Student: Which surface does this nanobody cover on its target, a TPR domain protein from Spirochaetaceae?

Target: MQKGIHLYKEGKFQEALRFFRSIDVEEDQYSQVSYYLGLCYTRLEQYDEALIYLDQVIASSDDFAQAYQSRMVIGYIYAETGRYRLAEFEFQHLLDEGYESARVHAALGYILYEQGNIPGSIKNLEEALNIDPENPTALNSLAFIMADQGLRLSVARDYIRRALNIRPDSAAYMDTLGWVLFKSGELEGAMKALKKARDLAPDEKEIQEHFAHVKKAGMINS

Starting nanobody: QVQLQESGGGLVQPGGSLRLSCAASGSISSINFLGWYRQAPGKQREQVATITRSGVEYYADSVKGRFTISRDNAKNTVYLQMNSLKPEDTAVYYCNAHLDDKLLDDDESWGQGTQVTVSS

Here is the predicted structure of the unmutated complex.
């Protein structure tokens, strides 16, 4: 058990997977082995296999934290594969069972935004910040949504600056800063931020689209 | 980081009661669950009781009806009230916090443990 967990913690997911597939354990450890198989398959983006093992954990485990984490990972897989209604169901189920956390609320907020439910998205992201005021994902998501909707731009600026204080090298947060500045009418600052975001993650299509959009607006409005 | 400090362990006669306390400090907002595990000599560590942020309680079958978990959010403290204690309850009791800081990376914080001895 511990050798496989150590490999997983080191990011050696293929080696951890081989270890957990090969070990012979007592019946009271089957759920824990299935759990780590599910995590390894998730890390390796083998989502169909991951779901099988995570479902086995939920069906058989009486470990409270393991059941919670397995449902979180299932919801993550559904979100990653664009199955937003299934992801919403899993995260809402977690809330209904009392598994409340800033992460569950932030994930639900993202999923609701992708489905066009802006009020539900904002409500959940605000609850994530109520639980964890320094959650950088919730700060960034709220800042982006507020800017994209043209709402409360001074609050959006505060949120994204706090997220960048936590993760200064995040291309995603720098991109959000650029978008917030653009919507605030600060074109020069927006361009500077978006250039930095592009340099940090040159292959990100969303960042490229934001940069092109702001560049066009500067050419037209200047 | 989260730090956990247990107290309230000791020696008690069968049928007696003890109340364990665990004070949490540090990154309190990252705590998802608080709970208690125990480990008897030569045995695997086992879950005893867990309480969620919203107050949902879980108990192992071996302690259900005898132990009660509770939390005081103002003090960031979790309690385990242990009644009708049996010699089988003799163990080191560990406070545990499940941390909600990274997806796919199962993270926890543990206290140093407090000894509970139930002697006939």
């Amino acid at each position: 058990m511990q050798k496989g967990i150590h490999l997983y913690k080191e990011g050696k997911f293929q080696e951890a997977l081989r270890f957990f597939r090969s070990i012979d354990v007592e019946e009271d450890q089957y759920s824990q082995v299935s759990y780590y198989l599910g995590l390894c398959y998730t890390r390796l983006e083998q989502y169909d296999e991951a779901l099988i093992y995570l479902d086995q954990v939920i069906a058989s485990s009486d470990d409270f934290a393991q059941a919670y984490q397995s449902r979180m990972v299932i919801g993550y897989i559904y979100a990653e594969t664009g199955r937003y209604r299934l992801a919403e169901f899993e995260f809402q189920h977690l809330l209904d069972e009392g598994y409340e956390s800033a992460r569950v609320h932030a994930a639900l907020g993202y999923i609701l935004y992708e489905q066009g439910n802006i009020p539900g998205s904002i409500k959940n992201l605000e609850e994530a910040l109520n639980i964890d005021p320094e959650n950088p994902t919730a700060l960034n998501s709220l800042a982006f949504i507020m800017a994209d909707q043209g709402l409360r731009l001074s609050v959006a600026r505060d949120y994204i600056r706090r997220a960048l204080n936590i993760r200064p090298d995040s291309a995603a947060y720098m991109d959000t800063l650029g978008w917030v500045l653009f919507k605030s009418g600060e074109l020069e600052g927006a361009m500077k931020a978006l250039k930095k975001a592009r340099d940090l993650a040159p292959d990100e299509k969303e960042i490229q689209e934001h940069f092109a959009h702001v560049k066009k607006a500067g050419m037209i409005n200047s | 980081q989260v730090q956990l400090q247990e107290s309230g362990g000791g020696l008690v006669q069968p049928g007696g009661s003890l109340r364990l306390s665990c004070a949490a400090s540090g990154s309190i907002s990252s705590i998802n669950f608080l709970g208690w595990y125990r480990q008897a000599p030569g045995k695997q560590r086992e879950q005893v009781a867990t309480i969620t942020r919203s107050g949902v309680e879980y108990y192992a079958d071996s302690v259900k009806g005898r132990f009660t978990i509770s939390r005081d959010n103002a003090k960031n403290t979790v309690y385990l009230q242990m009644n009708s204690l049996k010699p089988e309850d003799t163990a080191v009791y560990y406070c545990n916090a499940h941390l909600d800081d990274k997806l796919l990376d199962d993270d926890e914080s543990w206290g140093q443990g407090t000894q509970v001895t139930v002697s006939s």

Tutor: A largely helical face. Binder CDR1 and CDR2 meet the target's Phe64, Ala65, Tyr68 and Tyr99, while CDR3 reaches its Tyr8, Arg43 and Arg103. Numbering is sequential along each chain. The complexes are computer models, so every binding outcome is a prediction.

Student: What does p.Phe33Met/p.Thr52Tyr do?

Tutor: It ranks lower than the start. In CDR1, Met33 loses the ring's contacts with target Ala65 and Tyr99. In CDR2, Tyr52 reaches more aromatic residues but gives up threonine's hydrogen bond to the target's Gly98 backbone. Either loss could matter.

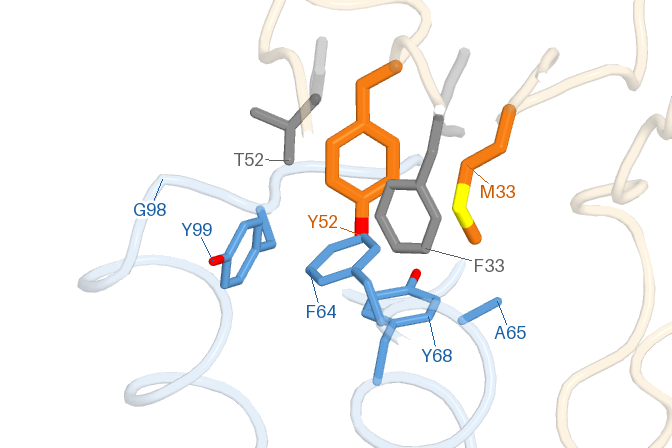
The p.Phe33Met/p.Thr52Tyr edits near target Phe64, Tyr68 and Tyr99, with old side chains gray, new ones orange and target residues blue. In every panel, a dashed line is a polar contact in that particular model; the discussion ignores those that don't recur across predictions.

Student: And p.Phe33Asp/p.His98Arg?

Tutor: Predicted binding is greatly reduced, and the model cannot place the binder reliably. Phe33 and CDR3's His98 both lie against target Ala65 and Tyr68, an uncharged patch that probably accommodates charges poorly.

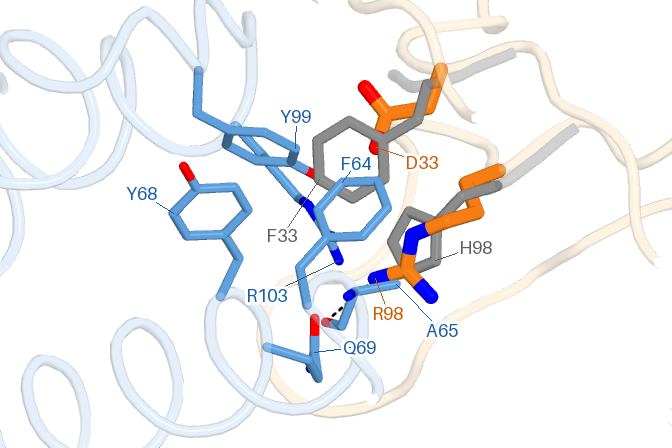
The p.Phe33Asp/p.His98Arg edits with target Phe64, Ala65 and Tyr68.

Student: What about p.Lys102Gln/p.Asp105Met in CDR3?

Tutor: Predicted binding is essentially unchanged, so the start remains the running best. Gln102 loses a backbone hydrogen bond to target Arg103. Met105 trades a salt bridge with target Lys9 for packing against Tyr8 and Lys9, which may compensate.

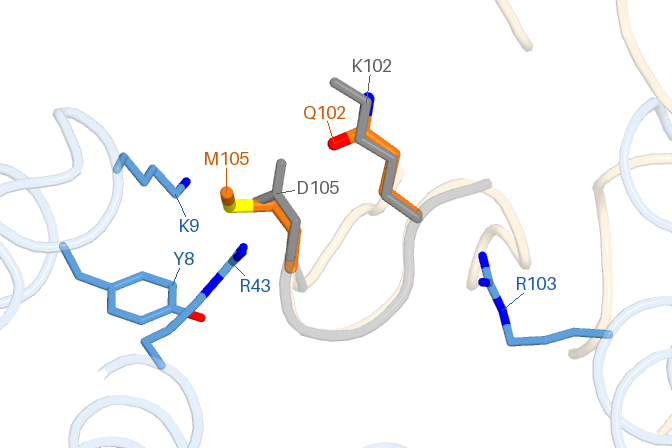
The p.Lys102Gln/p.Asp105Met edits with target Tyr8, Lys9 and Arg103.

Student: How does p.Tyr58Glu/p.Leu104Gln/p.Asp106Trp fare?

Tutor: It is inferior by the score. CDR2's Glu58 loses a hydrogen bond to the target's Asp62 backbone. In CDR3, Trp106 adds contact with target Gln69, but polar Gln104 leaves leucine's place among Thr42, Arg43 and Val73 for Tyr76, plausibly sacrificing nonpolar burial.

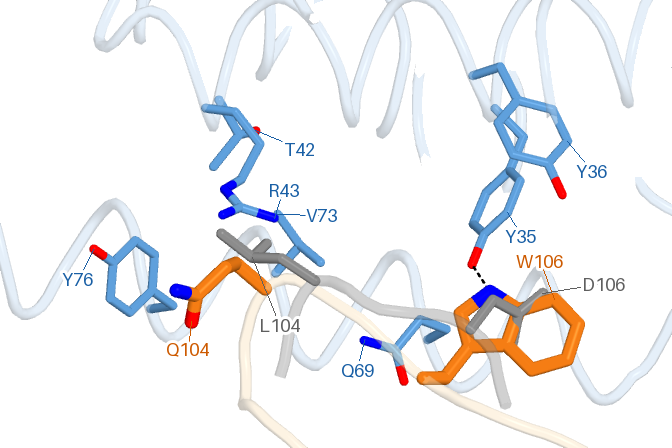
The p.Leu104Gln/p.Asp106Trp edits with target Tyr35, Thr42, Arg43 and Val73.

Student: And p.Phe33Ile/p.Asp106Met?

Tutor: It ranks about level. Ile33 lets go of target Phe64 but keeps Ala65, Tyr68 and Tyr99, while Met106 keeps Tyr35 and adds Gln66. An aromatic ring seems dispensable at binder position 33.

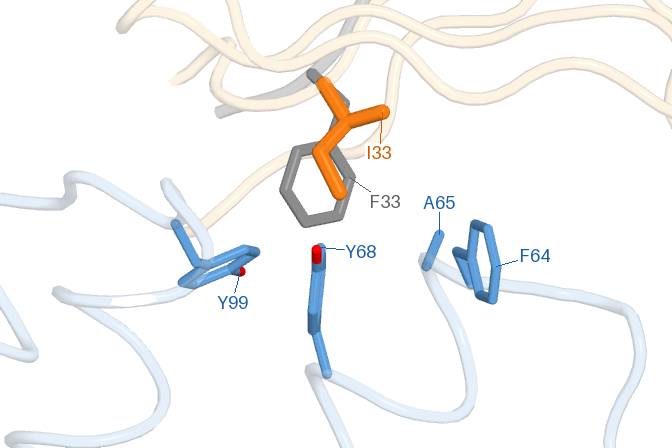
The p.Phe33Ile edit with target Phe64, Ala65, Tyr68 and Tyr99.

Student: What happens with p.Asp100Tyr/p.Leu104Asn?

Tutor: The pair is predicted to destabilize the complex severely, and no dependable binding arrangement emerges. It removes both CDR3's Asp100, which bonds to target Tyr68, Ser101 and Arg103, and the nonpolar Leu104, so their effects cannot be separated.

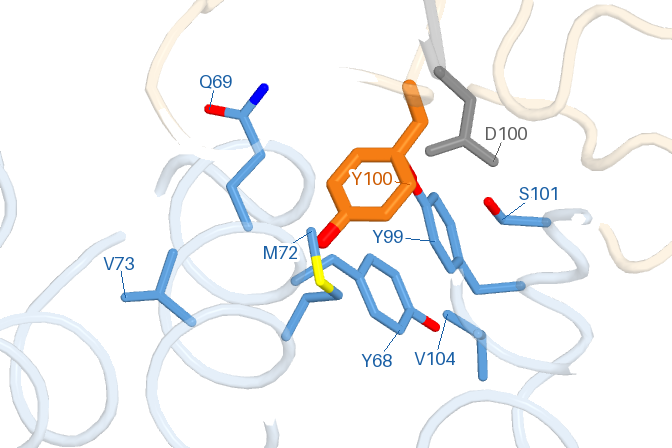
The p.Asp100Tyr edit with target Tyr68, Tyr99 and Ser101.

Student: And p.Tyr58Arg/p.Leu103Gly?

Tutor: Predicted binding is improved, making this the running best. Arg58 keeps target Phe64, adds Tyr99 and shifts its hydrogen bonding from the backbone of Asp62 to that of Glu97. A positive side chain may suit these acidic surroundings. CDR3's Gly103 gives up packing against target Met72, Tyr76 and Arg103, and hydrogen-bonds to that arginine through its backbone. Both edits carry forward.

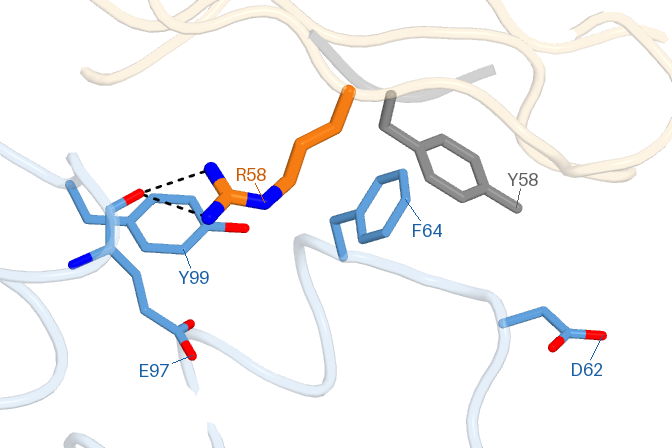
The p.Tyr58Arg edit with target Asp62, Phe64, Glu97 and Tyr99.

Student: From there, what does p.Phe33Trp/p.Leu104Lys do?

Tutor: It ranks far lower. Trp33 touches the same residues as phenylalanine. Lys104 loses leucine's contact with target Tyr76 and backbone bonds to Gln69 and Arg103, and puts a positive charge beside Arg43, suggesting repulsion.

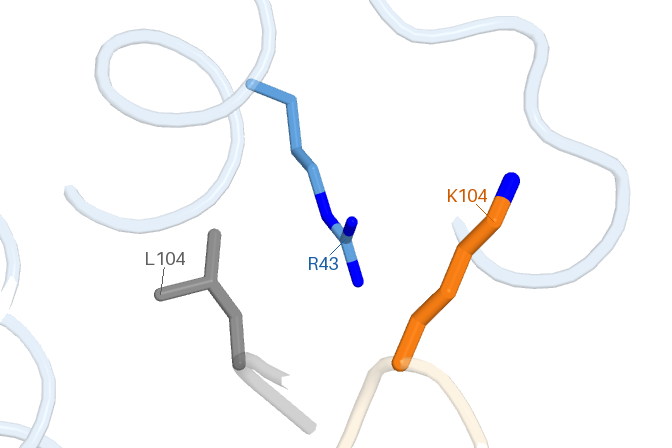
The p.Leu104Lys edit near target Arg43, with the old binder laid onto the new pose.

Student: How about p.Gly103Phe/p.Asp105Ile?

Tutor: This is predicted to weaken binding. Phe103 exchanges the backbone bond to target Arg103 for contact with Tyr76. In the running best, binder Asp105 hydrogen-bonds to target Tyr8 and forms a salt bridge with Arg43; isoleucine can do neither and only grazes them.

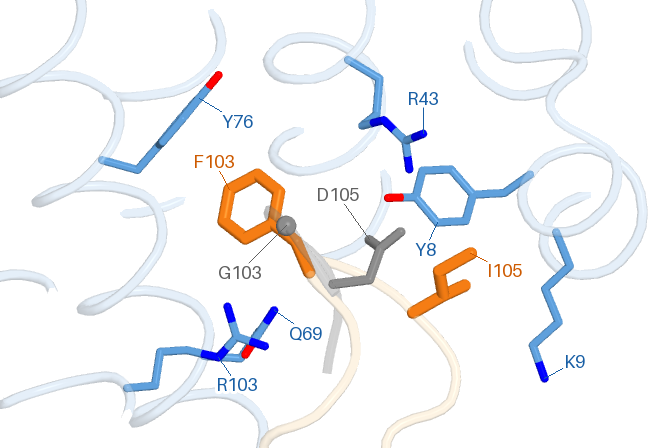
The p.Gly103Phe/p.Asp105Ile edits with target Tyr8, Arg43, Tyr76 and Arg103.

Student: And p.Val56Leu/p.Asp105Tyr?

Tutor: By the score it is markedly inferior. CDR2's Leu56 makes firmer contact with target Gly98 than valine does. Tyr105 rests against target Arg43 and gains a backbone bond to Arg103, which may not repay the lost salt bridge and Tyr8 bond.

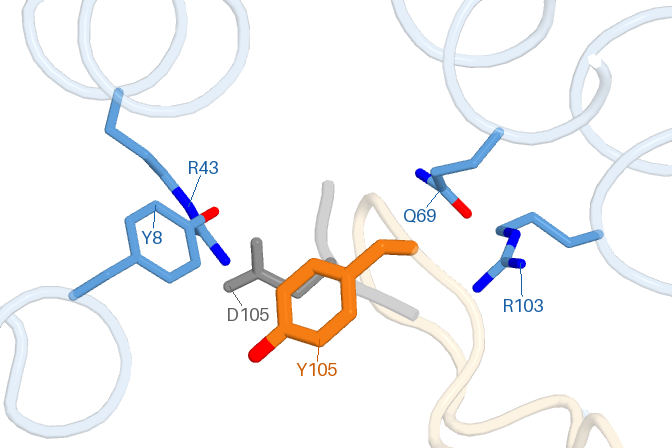
The p.Asp105Tyr edit with target Tyr8, Arg43 and Arg103.

Student: What comes of p.Thr52Gln/p.Asp105Leu?

Tutor: Predicted binding is sharply reduced. The longer Gln52 bonds to the target backbone at Tyr99 instead of Gly98. Leu105 nestles against target Tyr8 and Leu39, but cannot balance the charge of Arg43.

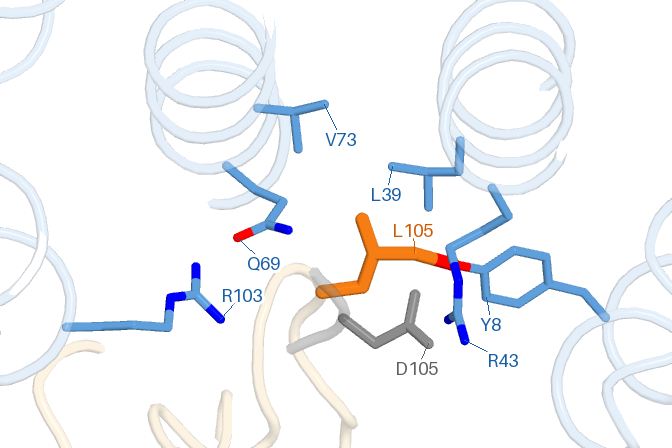
The p.Asp105Leu edit with target Tyr8, Leu39 and Arg43.

Student: And p.Phe33Tyr/p.Tyr59His?

Tutor: It ranks much lower, which the contacts do not explain. Tyr33 keeps phenylalanine's partners and adds a hydrogen bond to the target's Ala65 backbone. CDR2 position 59 only brushes target Phe64, before and after.

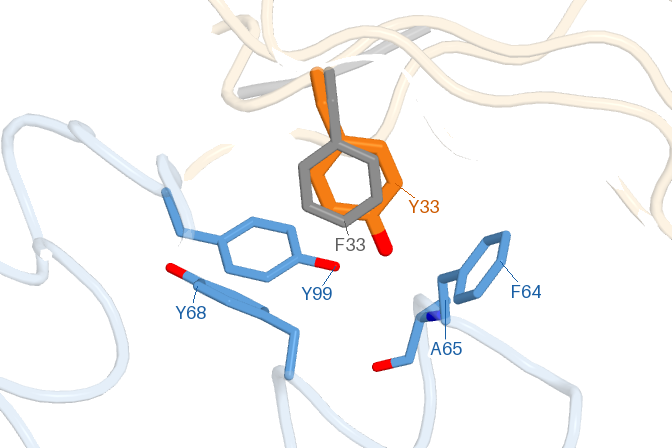
The p.Phe33Tyr edit with target Ala65, Tyr68 and Tyr99.

Student: What about p.Arg53Tyr/p.Tyr59Gln/p.Asp106Asn?

Tutor: These are predicted to destabilize the complex. CDR2's Tyr53 retains arginine's contact with target Ile131, Gln59 stays peripheral, and Asn106 keeps target Gln69 while adding a hydrogen bond to Tyr35. Binder Leu104 loses its backbone bond to target Arg103, but the cause is unclear.

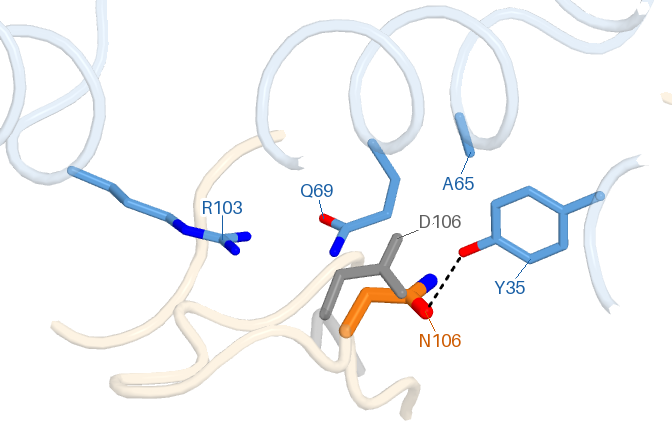
The p.Asp106Asn edit with target Tyr35 and Gln69.

Student: Suppose p.Thr52Gln/p.Asp105Tyr come together?

Tutor: They are predicted to weaken binding substantially. Gln52 again abandons target Gly98, and binder Arg58 loses target Glu97 and Tyr99. Tyr105 spreads across target Leu39, Thr42, Arg43 and Val73 without aspartate's polar bonds, so broader contact is no guarantee of a gain.

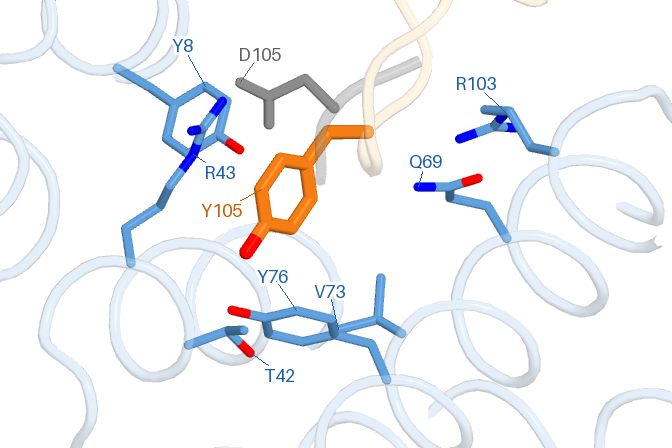
The p.Asp105Tyr edit with target Tyr8, Thr42, Arg43 and Val73.

Student: And p.Phe33Leu/p.Asp101Ser?

Tutor: This variant is superior by the score and becomes the running best. Leu33 keeps target Ala65 and Tyr68, while binder Asn32 picks up the Tyr99 contact it drops. CDR3's Ser101 skims target Arg103, where aspartate has no stable partner. Leucine may fit more easily, or shedding an unpaired charge may help.

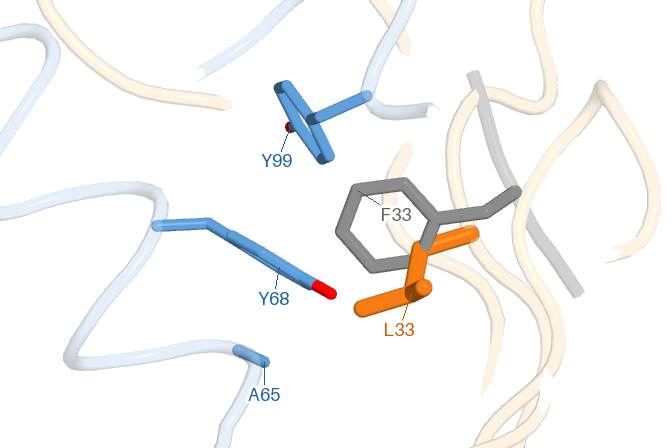
The p.Phe33Leu edit with target Ala65, Tyr68 and Tyr99.

Student: What does p.Leu33Lys/p.Asp100Met do to that design?

Tutor: Predicted binding is heavily reduced, and the binder's placement becomes uncertain. Lysine would bring charge to the target's Ala65 and Tyr68 patch. Methionine removes binder Asp100's unfavorable proximity to target Asp132, but also its salt bridge with Arg103.

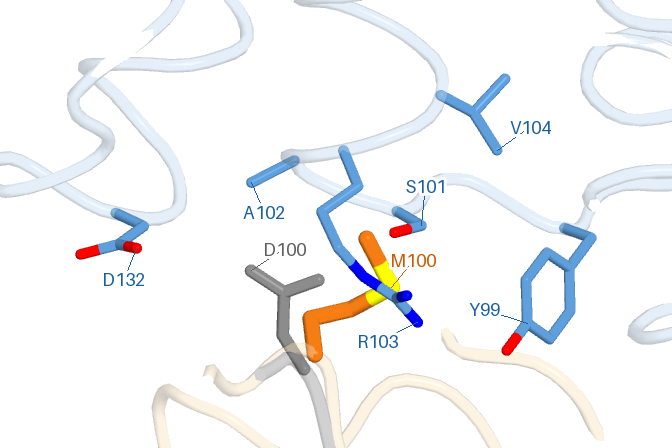
The p.Asp100Met edit near target Arg103 and Asp132, with the variant laid onto the earlier design's pose.

Student: And p.Ser54Gly/p.His98Leu/p.Lys102Ser?

Tutor: Together they are predicted to strengthen binding, and all carry forward. CDR2's Gly54 forms a backbone-to-backbone hydrogen bond with target Gly98, which serine hardly reaches. Binder Leu98 extends histidine's contact with target Ala65 to Gln69 and Tyr99. Ser102 surrenders lysine's contacts with target Asp132, Pro136 and Arg167, including a salt bridge. A closer fit around target Gly98 and Tyr99 may outweigh that.

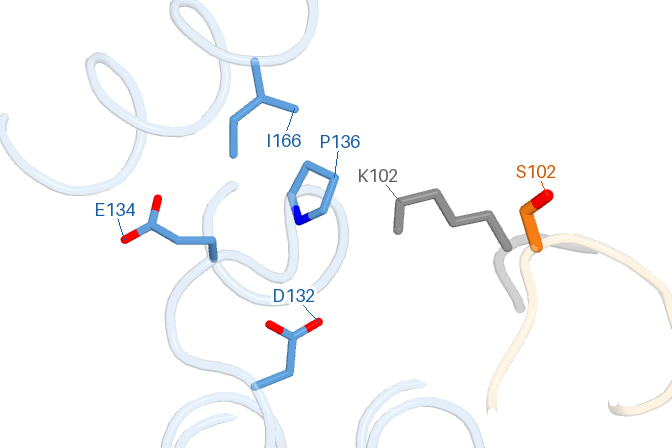
The p.Lys102Ser edit with target Asp132 and Pro136.

Student: Which design is best overall?

Tutor: That last variant, which ranks far higher than the start and has a confidently modeled interface. It carries p.Phe33Leu/p.Ser54Gly/p.Tyr58Arg/p.His98Leu/p.Asp101Ser/p.Lys102Ser/p.Leu103Gly.

Final nanobody: QVQLQESGGGLVQPGGSLRLSCAASGSISSINLLGWYRQAPGKQREQVATITRGGVERYADSVKGRFTISRDNAKNTVYLQMNSLKPEDTAVYYCNALLDSSGLDDDESWGQGTQVTVSS

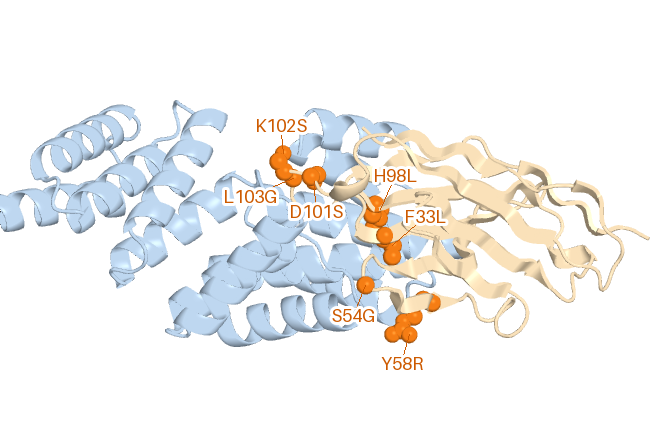
The final complex, with the target pale blue, the binder pale orange and side chains that differ from the start as orange spheres.

Student: So what does this target want from a binder?

Tutor: Edits come in groups, so single-position preferences are inferences. The predictions favor leucines at binder positions 33 and 98, over the target's Ala65 and Tyr99 patch. In CDR2 they favor small Thr52 and Gly54 bonding to the target's Gly98 backbone, and Arg58, which in the final model lies against Phe64 and forms a salt bridge with Glu97. Framework Tyr37 and Gln47 hydrogen-bond to target Asp63.

In CDR3 they favor small residues at 101 to 103, around target Arg103, and nonpolar Leu104 against Thr42, Arg43 and Tyr76. Binder Asp100 and Asp105 look worth keeping, ending up hydrogen-bonded to target Ser101 and Tyr35 respectively, while Asp106 pairs with Arg103.

On the binder, the predictions argue against charges or rings larger than phenylalanine at 33, longer side chains at 52, polar or positive ones at 104, and replacing Asp100. Nonpolar or aromatic residues at 105 also look best avoided, although methionine is tolerated in the starting design.